Interviewer: What is the target?

Designer: A phage-like protein from Pseudomonadaceae, possibly just one domain of it. The site combines short strands, the loops around them and a helical stretch.

Interviewer: The target sequence is: MTHRQTYTVLIPFPTGGGHWSTVGEELDLLDIEASALRTAGRLELTSVLAAKDTTPAKKATTKKAD

The starting antibody Fv is: VH: QVQLVQSGAEVKKPGSSVKVSCKASGGTFIINLISWVRQAPGQGLEWMGWIIIRRQSTNYAQKFQGRVIITADESSNTAYMELNSLKSEDTAVYYCAKKGSYRGPSGHPVYLFGLGIWGQGTMVTVSS VL: DIVLTQTPLSLPVSLGDQASISCRSSQSVVNSNGDTLLHWYLQKPGQSPKLLIYKVSNRYSGVPDRFSGSGSGTDFTLKISRVEAEDLGVYFCSQLVPGDRYTFGAGTKLELK

Predicted structure:
């Protein structure tokens, strides 16, 4: 079964049809779909970015802005 | 908590330059994209450009292309906006701002797409 | 370039009134996930702007539920169901456009009659 992973946009890029990605947007992509963009530094696996950020957890695990 | 703290007010003569700093501290920031927005007295908001501090990547509004230089010091997580060849119409409050974020259940940052975090503003007055 | 046209530019109200502010975009901007990147800010006198609504209808953290956003395509509305004194100030719509650039409307001043 083909596996999709979550990627975070680092630098905006066109996505076709006149649409653009935005910095911090999460995209669910196959590795083959993401390969060139990752090599170009336009996106990175969200899990890789999360591993580099060890900020303590918030008081509640709610999905609200800081 | 995320904070953006800017340098103090400046008074400048026409033809000179100004460099405003914006230090980001606190919060979750794998991606620290800092936008600069100005507001002339009694006027609306005007986007000037941005920098992604960790990548030193910049983007400028066409109106300011050639006059604005946005830089960053990665070690201090500080962005700078320099505006050259100042004119009286450059008198404004200059803000830095960024997208808000929170830490998701898995520990990764989740970004919101509006400018949720704003610096306090830096008044720049250009007068003879 | 994208132009955001706000109406009215001045909106006199009494406390407790419902207020409605319009923002019209010269074109729609949608990200890869289909989200319309239209936002609303409030700027109180002497303060930095504060984000109220992102992506048309989502309230930012700490924003009371008397604020609501709606719209589609190029026509958007911010409503305040019961205006309170703390709601007075200038409201800006804003659109995030390709390349993470921003445009802003001219603002609507919400003020007491």
């Amino acid at each position: 079964m083909t596996h999709r992973q979550t990627y975070t946009v680092l630098i905006p890029f066109p996505t076709g049809g006149g649409h653009w990605s935005t910095v911090g947007e999460e995209l669910d992509l196959l590795d083959i779909e993401a390969s060139a963009l990752r090599t170009a530094g336009r996106l990175e696996l969200t899990s890789v970015l999360a591993a580099k950020d060890t900020t303590p957890a918030k008081k509640a695990t709610t999905k609200k802005a800081d | 908590q995320v904070q953006l703290v800017q340098s103090g007010a400046e008074v400048k003569k026409p033809g000179s330059s100004v460099k405003v700093s914006c230090k980001a501290s606190g919060g979750t920031f794998i991606i620290n994209l800092i936008s600069w927005v100005r507001q002339a007295p009694g006027q609306g908001l005007e986007w000037m450009g941005w920098i992604i501090i960790r990548r030193q990547s910049t983007n400028y509004a066409q109106k300011f292309q050639g006059r604005v230089i946005i830089t960053a010091d990665e070690s201090s997580n500080t962005a700078y906006m320099e505006l050259n060849s100042l004119k009286s119409e450059d008198t404004a409050v200059y803000y830095c701002a960024k997208k808000g974020s929170y830490r998701g259940p898995s520990g990764h940052p989740v970004y919101l797409f509006g400018l949720g975090i704003w610096g306090q503003g830096t008044m720049v007055t250009v007068s003879s | 370039d994208i132009v955001l046209t706000q109406t009215p530019l001045s909106l006199p109200v009494s406390l407790g009134d419902q207020a409605s502010i319009s923002c019209r975009s010269s074109q729609s901007v949608v990200n890869s996930n289909g989200d319309t990147l239209l936002h609303w800010y409030l700027q109180k006198p002497g303060q930095s702007p504060k984000l109220l609504i992102y992506k048309v209808s989502n309230r930012y953290s700490g924003v009371p539920d008397r604020f609501s956003g709606s719209g589609s395509g190029t026509d958007f509305t911010l409503k305040i169901s019961r205006v309170e004194a703390e709601d007075l100030g200038v409201y800006f719509c804003s659109q995030l456009v390709p390349g993470d650039r921003y445009t802003f409307g001219a603002g609507t001043k919400l003020e007491l009659k």

How should I read the answers?

Designer: Every structure and binding outcome here comes from a model, not a measurement. Numbering runs sequentially along each chain. Residues marked VH or VL are the antibody's, and unmarked ones are the target's.

Interviewer: Is VH R55Y + S57E predicted to be deleterious to binding?

Designer: No, advantageous, and this variant becomes the reference. In CDR-H2, VH Arg55 lay against Ile11 and hydrogen-bonded to Gly41's backbone; the tyrosine instead covers hydrophobic Leu10 and Ile11. VH Ser57 only grazed Ile11, whereas glutamate rests on it and forms a salt bridge with Arg42. Either swap could contribute.

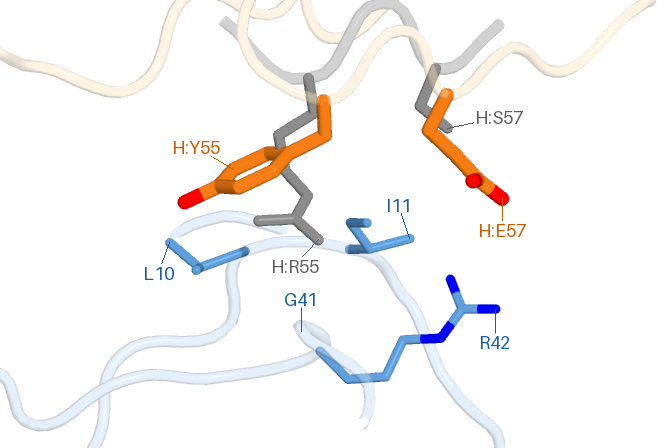
VH R55Y + S57E beside Leu10, Ile11, Gly41 and Arg42, with old side chains gray, new ones orange and target residues blue. These views use one predicted model apiece and draw its polar contacts as dashes; the text goes by what most predictions agree on, which may be fewer bonds.

Interviewer: Is the interaction likely to be reinforced by VH Y55R + E57A + F113G?

Designer: No, likely undermined, with no reliable pose. The swaps remove the tyrosine that covers Leu10 and the charge that pairs with Arg42. VH Phe113, in CDR-H3, has no consistent contact in this reference, though glycine could loosen its loop.

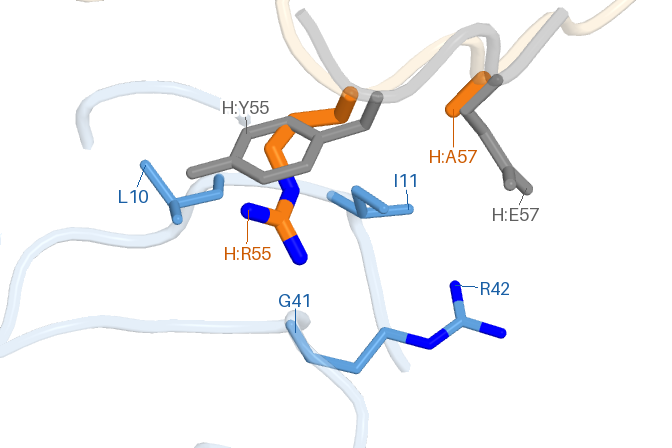
VH Y55R + E57A near Leu10, Ile11, Gly41 and Arg42.

Interviewer: Predicted gain, loss or no change from VH R103I with VL N33V + L37I?

Designer: A large loss, and the model cannot place the antibody confidently. VH Arg103 in CDR-H3 forms a salt bridge with Asp53 and bonds to Thr55's backbone. In CDR-L1, VL Asn33 hydrogen-bonds with Glu25 and Glu26, and VL Leu37 leans on Thr22. Hydrocarbon side chains offer neither charge nor hydrogen bonds, a plausible cost beside acidic residues.

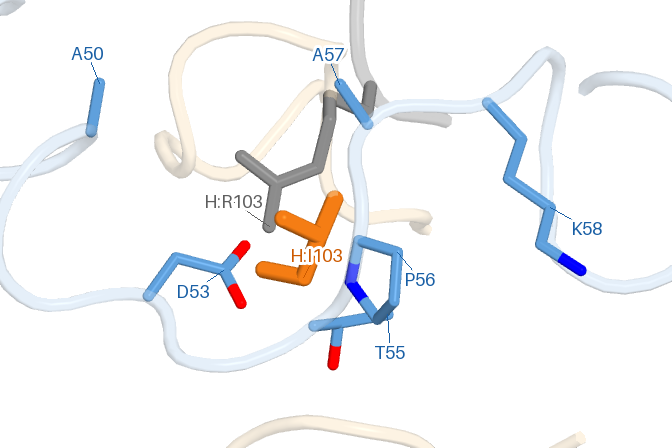
VH R103I laid onto the reference pose near Asp53, Thr55, Pro56 and Ala57.

Interviewer: How would you tag the prediction for VH Y55R alone: better, worse or tie?

Designer: Worse, with an uncertain pose. So tyrosine, lying on Leu10 and Ile11, is preferred to arginine here. A positive charge may sit badly by that hydrophobic patch, with Arg42 nearby.

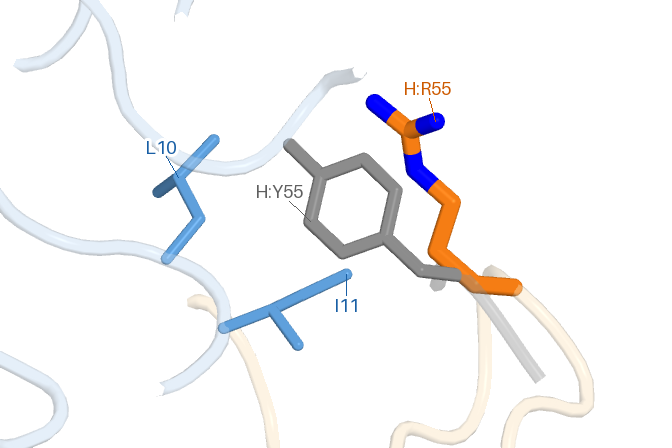
VH Y55R laid onto the reference pose beside Leu10 and Ile11.

Interviewer: Is VL P98M expected to harm binding?

Designer: No, to help, and it is carried forward. VL Pro98 in CDR-L3 rested on Trp20, while methionine only brushes Gly18, His19 and Trp20. VL Asp100 also loses its packing against Val23, so the contacts don't explain the gain.

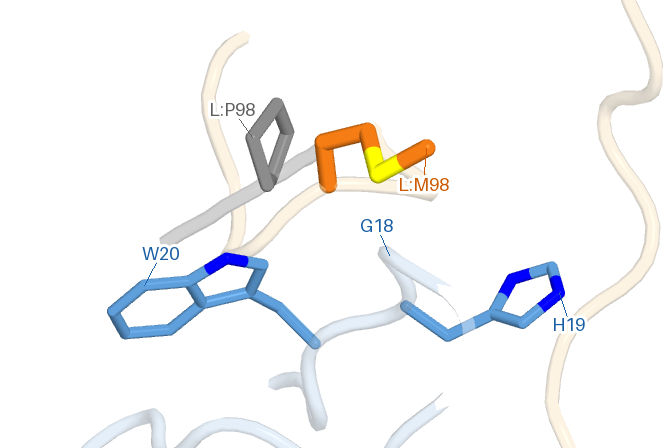
VL P98M beside Gly18, His19 and Trp20.

Interviewer: Is VL N33V + D100S likely to reinforce the interaction?

Designer: No, likely to undermine it badly, leaving no trustworthy pose. VL Asn33 bonds to Glu25 and Glu26's backbone, which valine's side chain cannot do. VL Asp100 in CDR-L3 sits against Thr22 and bonds to Val23's backbone, and serine may be too short to substitute.

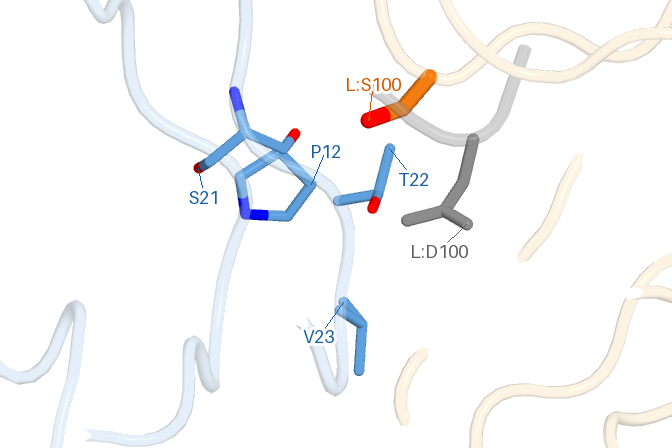
VL D100S laid onto the reference pose near Pro12, Thr22 and Val23.

Interviewer: Gain, loss or no change in the model from VH Y55L with VL N33D + L37Y?

Designer: A large loss, with no settled pose. Leucine keeps VH position 55 hydrophobic beside Leu10 and Ile11. But VL Asp33 would put a negative charge by Glu25 and Glu26, and VL Tyr37 adds bulk where leucine just reaches Thr22. Repulsion is plausible, though no swap is isolated.

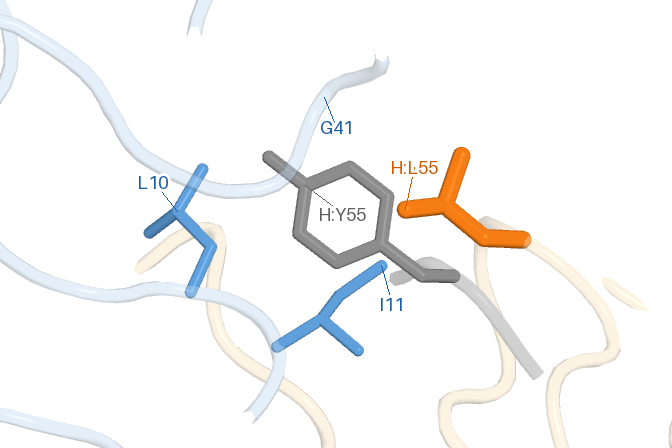
VH Y55L near Leu10, Ile11 and Gly41.

Interviewer: Better, worse or tie for VH I31L + F113P with VL D100G?

Designer: Predicted far worse, without a dependable pose. VH Ile31 in CDR-H1 contacts Leu10, VH Phe113 now lies on Gly24 and Glu25, and VL Asp100 holds Thr22 and Val23. Leucine is a mild change, but proline constrains the backbone and glycine removes a side chain, so those seem likelier causes.

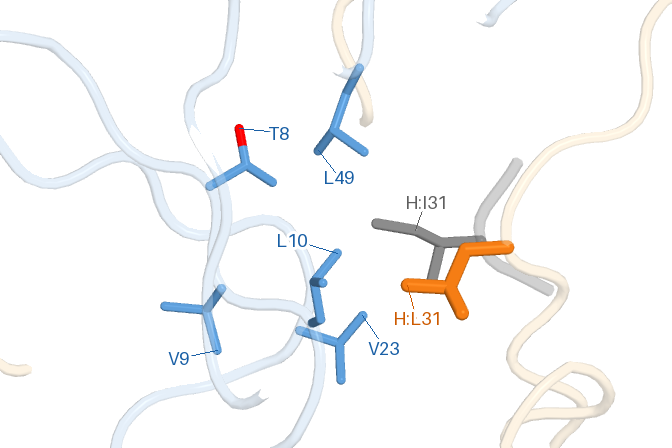
VH I31L laid onto the reference pose near Leu10, Val23 and Leu49.

Interviewer: Is VL L37K + D100S deleterious in the prediction?

Designer: Yes, strongly, and no clear pose emerges. Lysine brings a charge where VL Leu37 skims Thr22, and serine again replaces the aspartate that bonds to Val23's backbone. Suspicion grows around VL Asp100, but lysine could also be responsible.

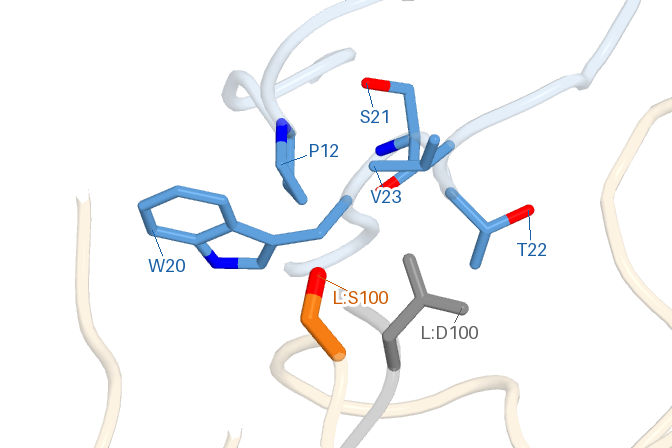
VL D100S laid onto the reference pose beside Trp20, Thr22 and Val23.

Interviewer: Is the interaction likely to be strengthened by VH Y55R + P109I with VL M98P?

Designer: No, likely much weakened, with the pose unresolved. Arginine gives up the tyrosine's fit on Leu10 and Ile11, and proline replaces the methionine near Trp20. Both reverse changes favored in single-swap comparisons. VH Pro109 hardly reaches Glu26, but may help shape CDR-H3.

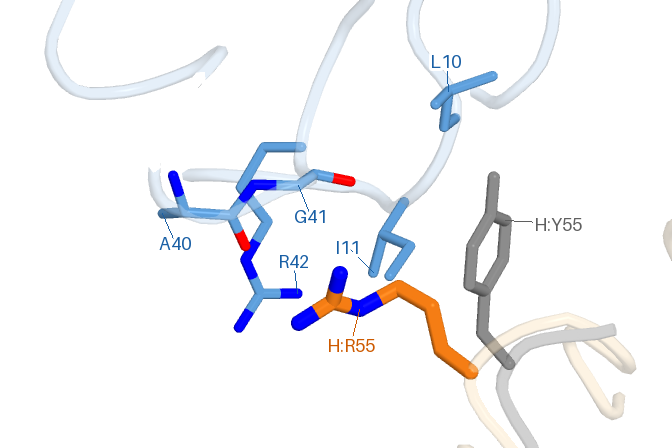
VH Y55R laid onto the reference pose near Leu10, Ile11 and Arg42.

Interviewer: What is the forecast for VH E57I + F113Y with VL M98P: gain, loss or no change?

Designer: A large loss. VH Ile57 keeps the contact with Ile11 but has no charge to offer Arg42. VH Tyr113 only grazes Thr22 and Glu25, where phenylalanine lay on Gly24 and Glu25. VL Pro98 returns to Trp20, and some contacts appear elsewhere, so the contacts explain the size of the loss poorly.

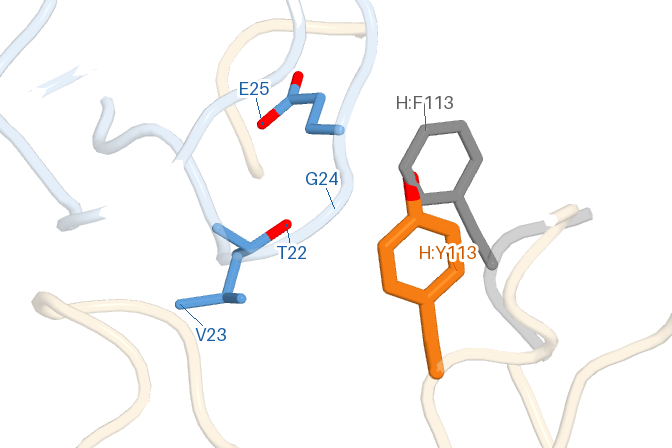
VH F113Y beside Thr22, Gly24 and Glu25.

Interviewer: Which tag fits VH F113L with VL N33H + D35N?

Designer: Better, by prediction, and it is the new reference. VH Leu113 keeps Gly24 and Glu25 and adds Thr22. VL His33 trades asparagine's hydrogen bonds for packing against Ser21, Glu25 and Leu27. VL Asp35 had no lasting contact, whereas asparagine bonds to Glu25, as VL Asn31 now does too. Replacing an acid with a hydrogen-bond donor should suit this acidic patch, but the credit belongs to the set.

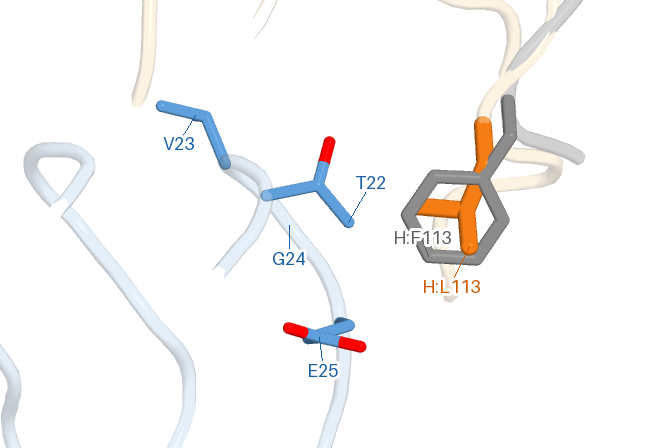
VH F113L beside Thr22, Val23, Gly24 and Glu25.

Interviewer: Is VL N35Y + L96V predicted to hurt binding?

Designer: Yes, it is deleterious. VL Tyr35 lies against Glu25 and bonds to Glu26's backbone, but loses asparagine's bond to Glu25. At VL position 96 in CDR-L3, valine touches Thr22 as lightly as leucine did, and VL Asp100 stops packing against Val23. The direct bond to Glu25 may be worth more than the new contacts.

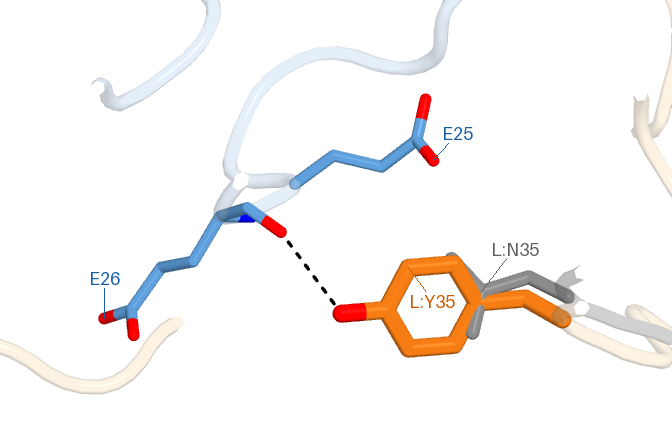
VL N35Y beside Glu25 and Glu26.

Interviewer: Is VL L96G + G99L + D100G likely to reinforce the interaction?

Designer: No, likely to undermine it severely, and the model finds no convincing pose. VL Leu96 lightly touches Thr22, and VL Gly99 passes close to Pro12, Trp20 and Ser21, where leucine may not fit. Glycine also removes the VL Asp100 side chain, which bonds with Thr22 and Val23. Together they could reshape CDR-L3.

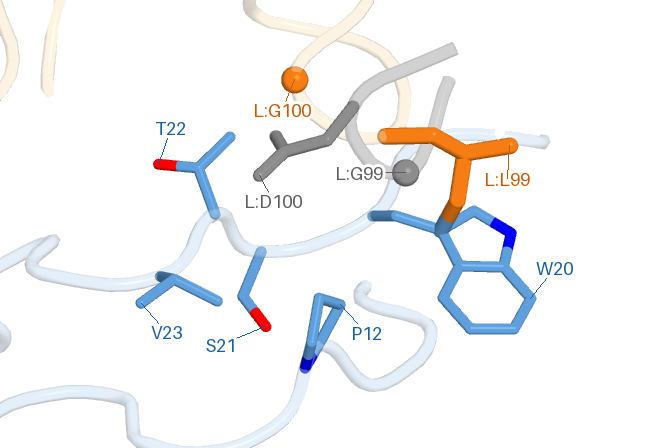
VL D100G + G99L near Pro12, Trp20, Ser21, Thr22 and Val23.

Interviewer: Computed gain, loss or no change from VH F29S + R54S + Y55N?

Designer: A gain, so this becomes the reference. VH position 29 in CDR-H1 has no regular contact either way. VH Ser54 removes a positive charge close to Lys52, plausibly easing repulsion. VH Asn55 only brushes Ile11, so tyrosine's packing is dispensable in this combination. The pose also shifts: VH Ile31 moves from Leu10 to Val23, VH Pro109 meets Ala50, and VH Arg103 regains a bond to Thr55's backbone. No single swap can claim the gain.

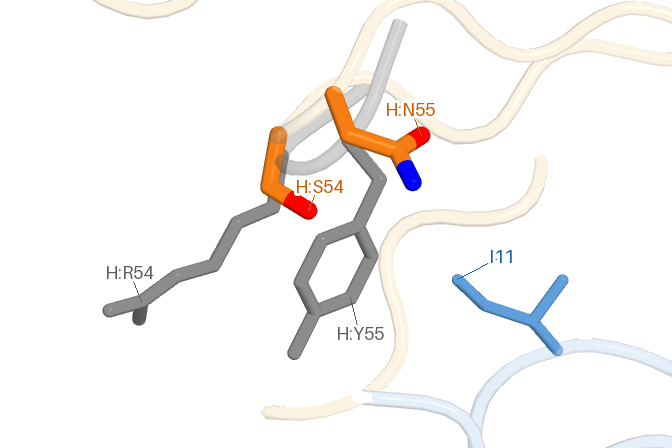
VH Y55N + R54S near Ile11, with the old binder laid onto the new pose.

Interviewer: Better, worse or tie for VH L33F?

Designer: Predicted worse. Leucine and phenylalanine at this CDR-H1 position both rest on Val23, so the contacts show no cause. The larger, rigid ring may fit the space less well.

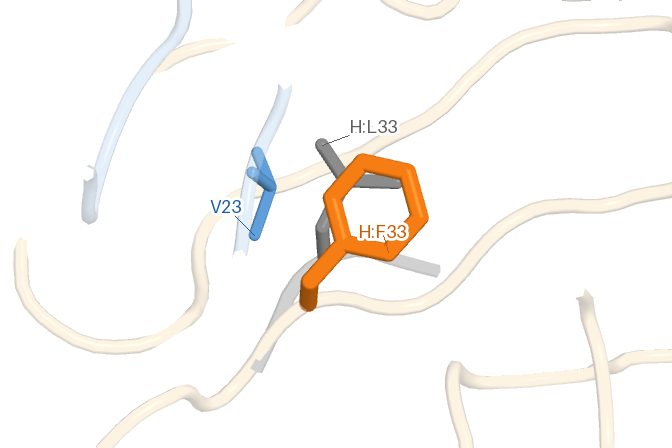
VH L33F beside Val23.

Interviewer: Is VH K99G with VL V97G expected to be deleterious?

Designer: Yes, severely, with no credible pose. VH Lys99 in CDR-H3 hydrogen-bonds to Thr22 and Val23's backbone, while VL Val97 in CDR-L3 just skims Trp20. Losing the lysine's bonds seems the likelier cause, though glycines could also loosen both loops.

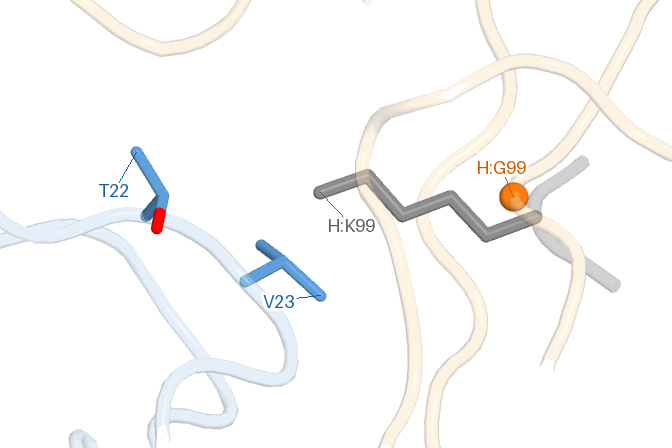
VH K99G beside Thr22 and Val23.

Interviewer: Which design comes out best overall?

Designer: The one carrying VH F29S + R54S + R55N + S57E + F113L and VL N33H + D35N + P98M relative to the start. It is predicted to be far better than the starting antibody, with a moderately confident interface.

Its sequence is: VH: QVQLVQSGAEVKKPGSSVKVSCKASGGTSIINLISWVRQAPGQGLEWMGWIIISNQETNYAQKFQGRVIITADESSNTAYMELNSLKSEDTAVYYCAKKGSYRGPSGHPVYLLGLGIWGQGTMVTVSS VL: DIVLTQTPLSLPVSLGDQASISCRSSQSVVNSHGNTLLHWYLQKPGQSPKLLIYKVSNRYSGVPDRFSGSGSGTDFTLKISRVEAEDLGVYFCSQLVMGDRYTFGAGTKLELK

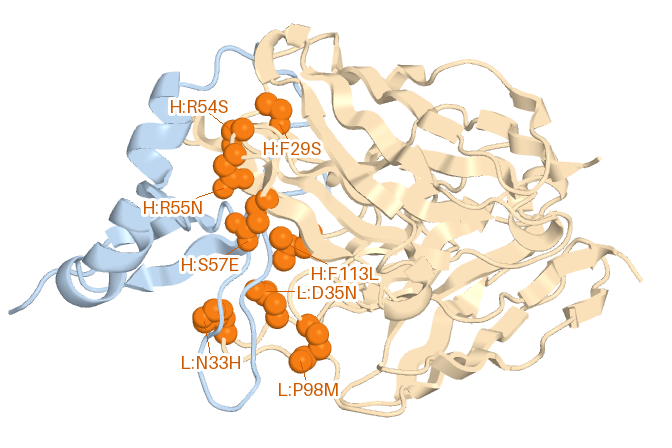
The final complex, with the target pale blue, the binder pale orange and side chains that differ from the start as orange spheres.

Interviewer: What does this target want from a binder?

Designer: The predictions favor a close grip on Thr22 through Glu25. VH Lys99 and VL Asp100 supply hydrogen bonds to Thr22 and Val23's backbone, with aliphatic VH Ile31, Leu33 and Leu113 packing alongside. Glu25 suits neutral donors, namely VL Asn31, His33 and Asn35.

Around that core, they favor methionine at VL position 98 by Trp20, an acid at VH position 57 facing Arg42, and uncharged residues at VH positions 54 and 55. VH Trp50 and Ile52 cover Pro12 and Ile11, and VH Arg103 reaches Thr55's backbone.

They disfavor arginine at VH position 55 and phenylalanine at VH position 33, each tried alone. Less certainly, since these swaps come only in combinations, they argue against valine or aspartate at VL position 33, and against cutting back VH Lys99 or VL Asp100.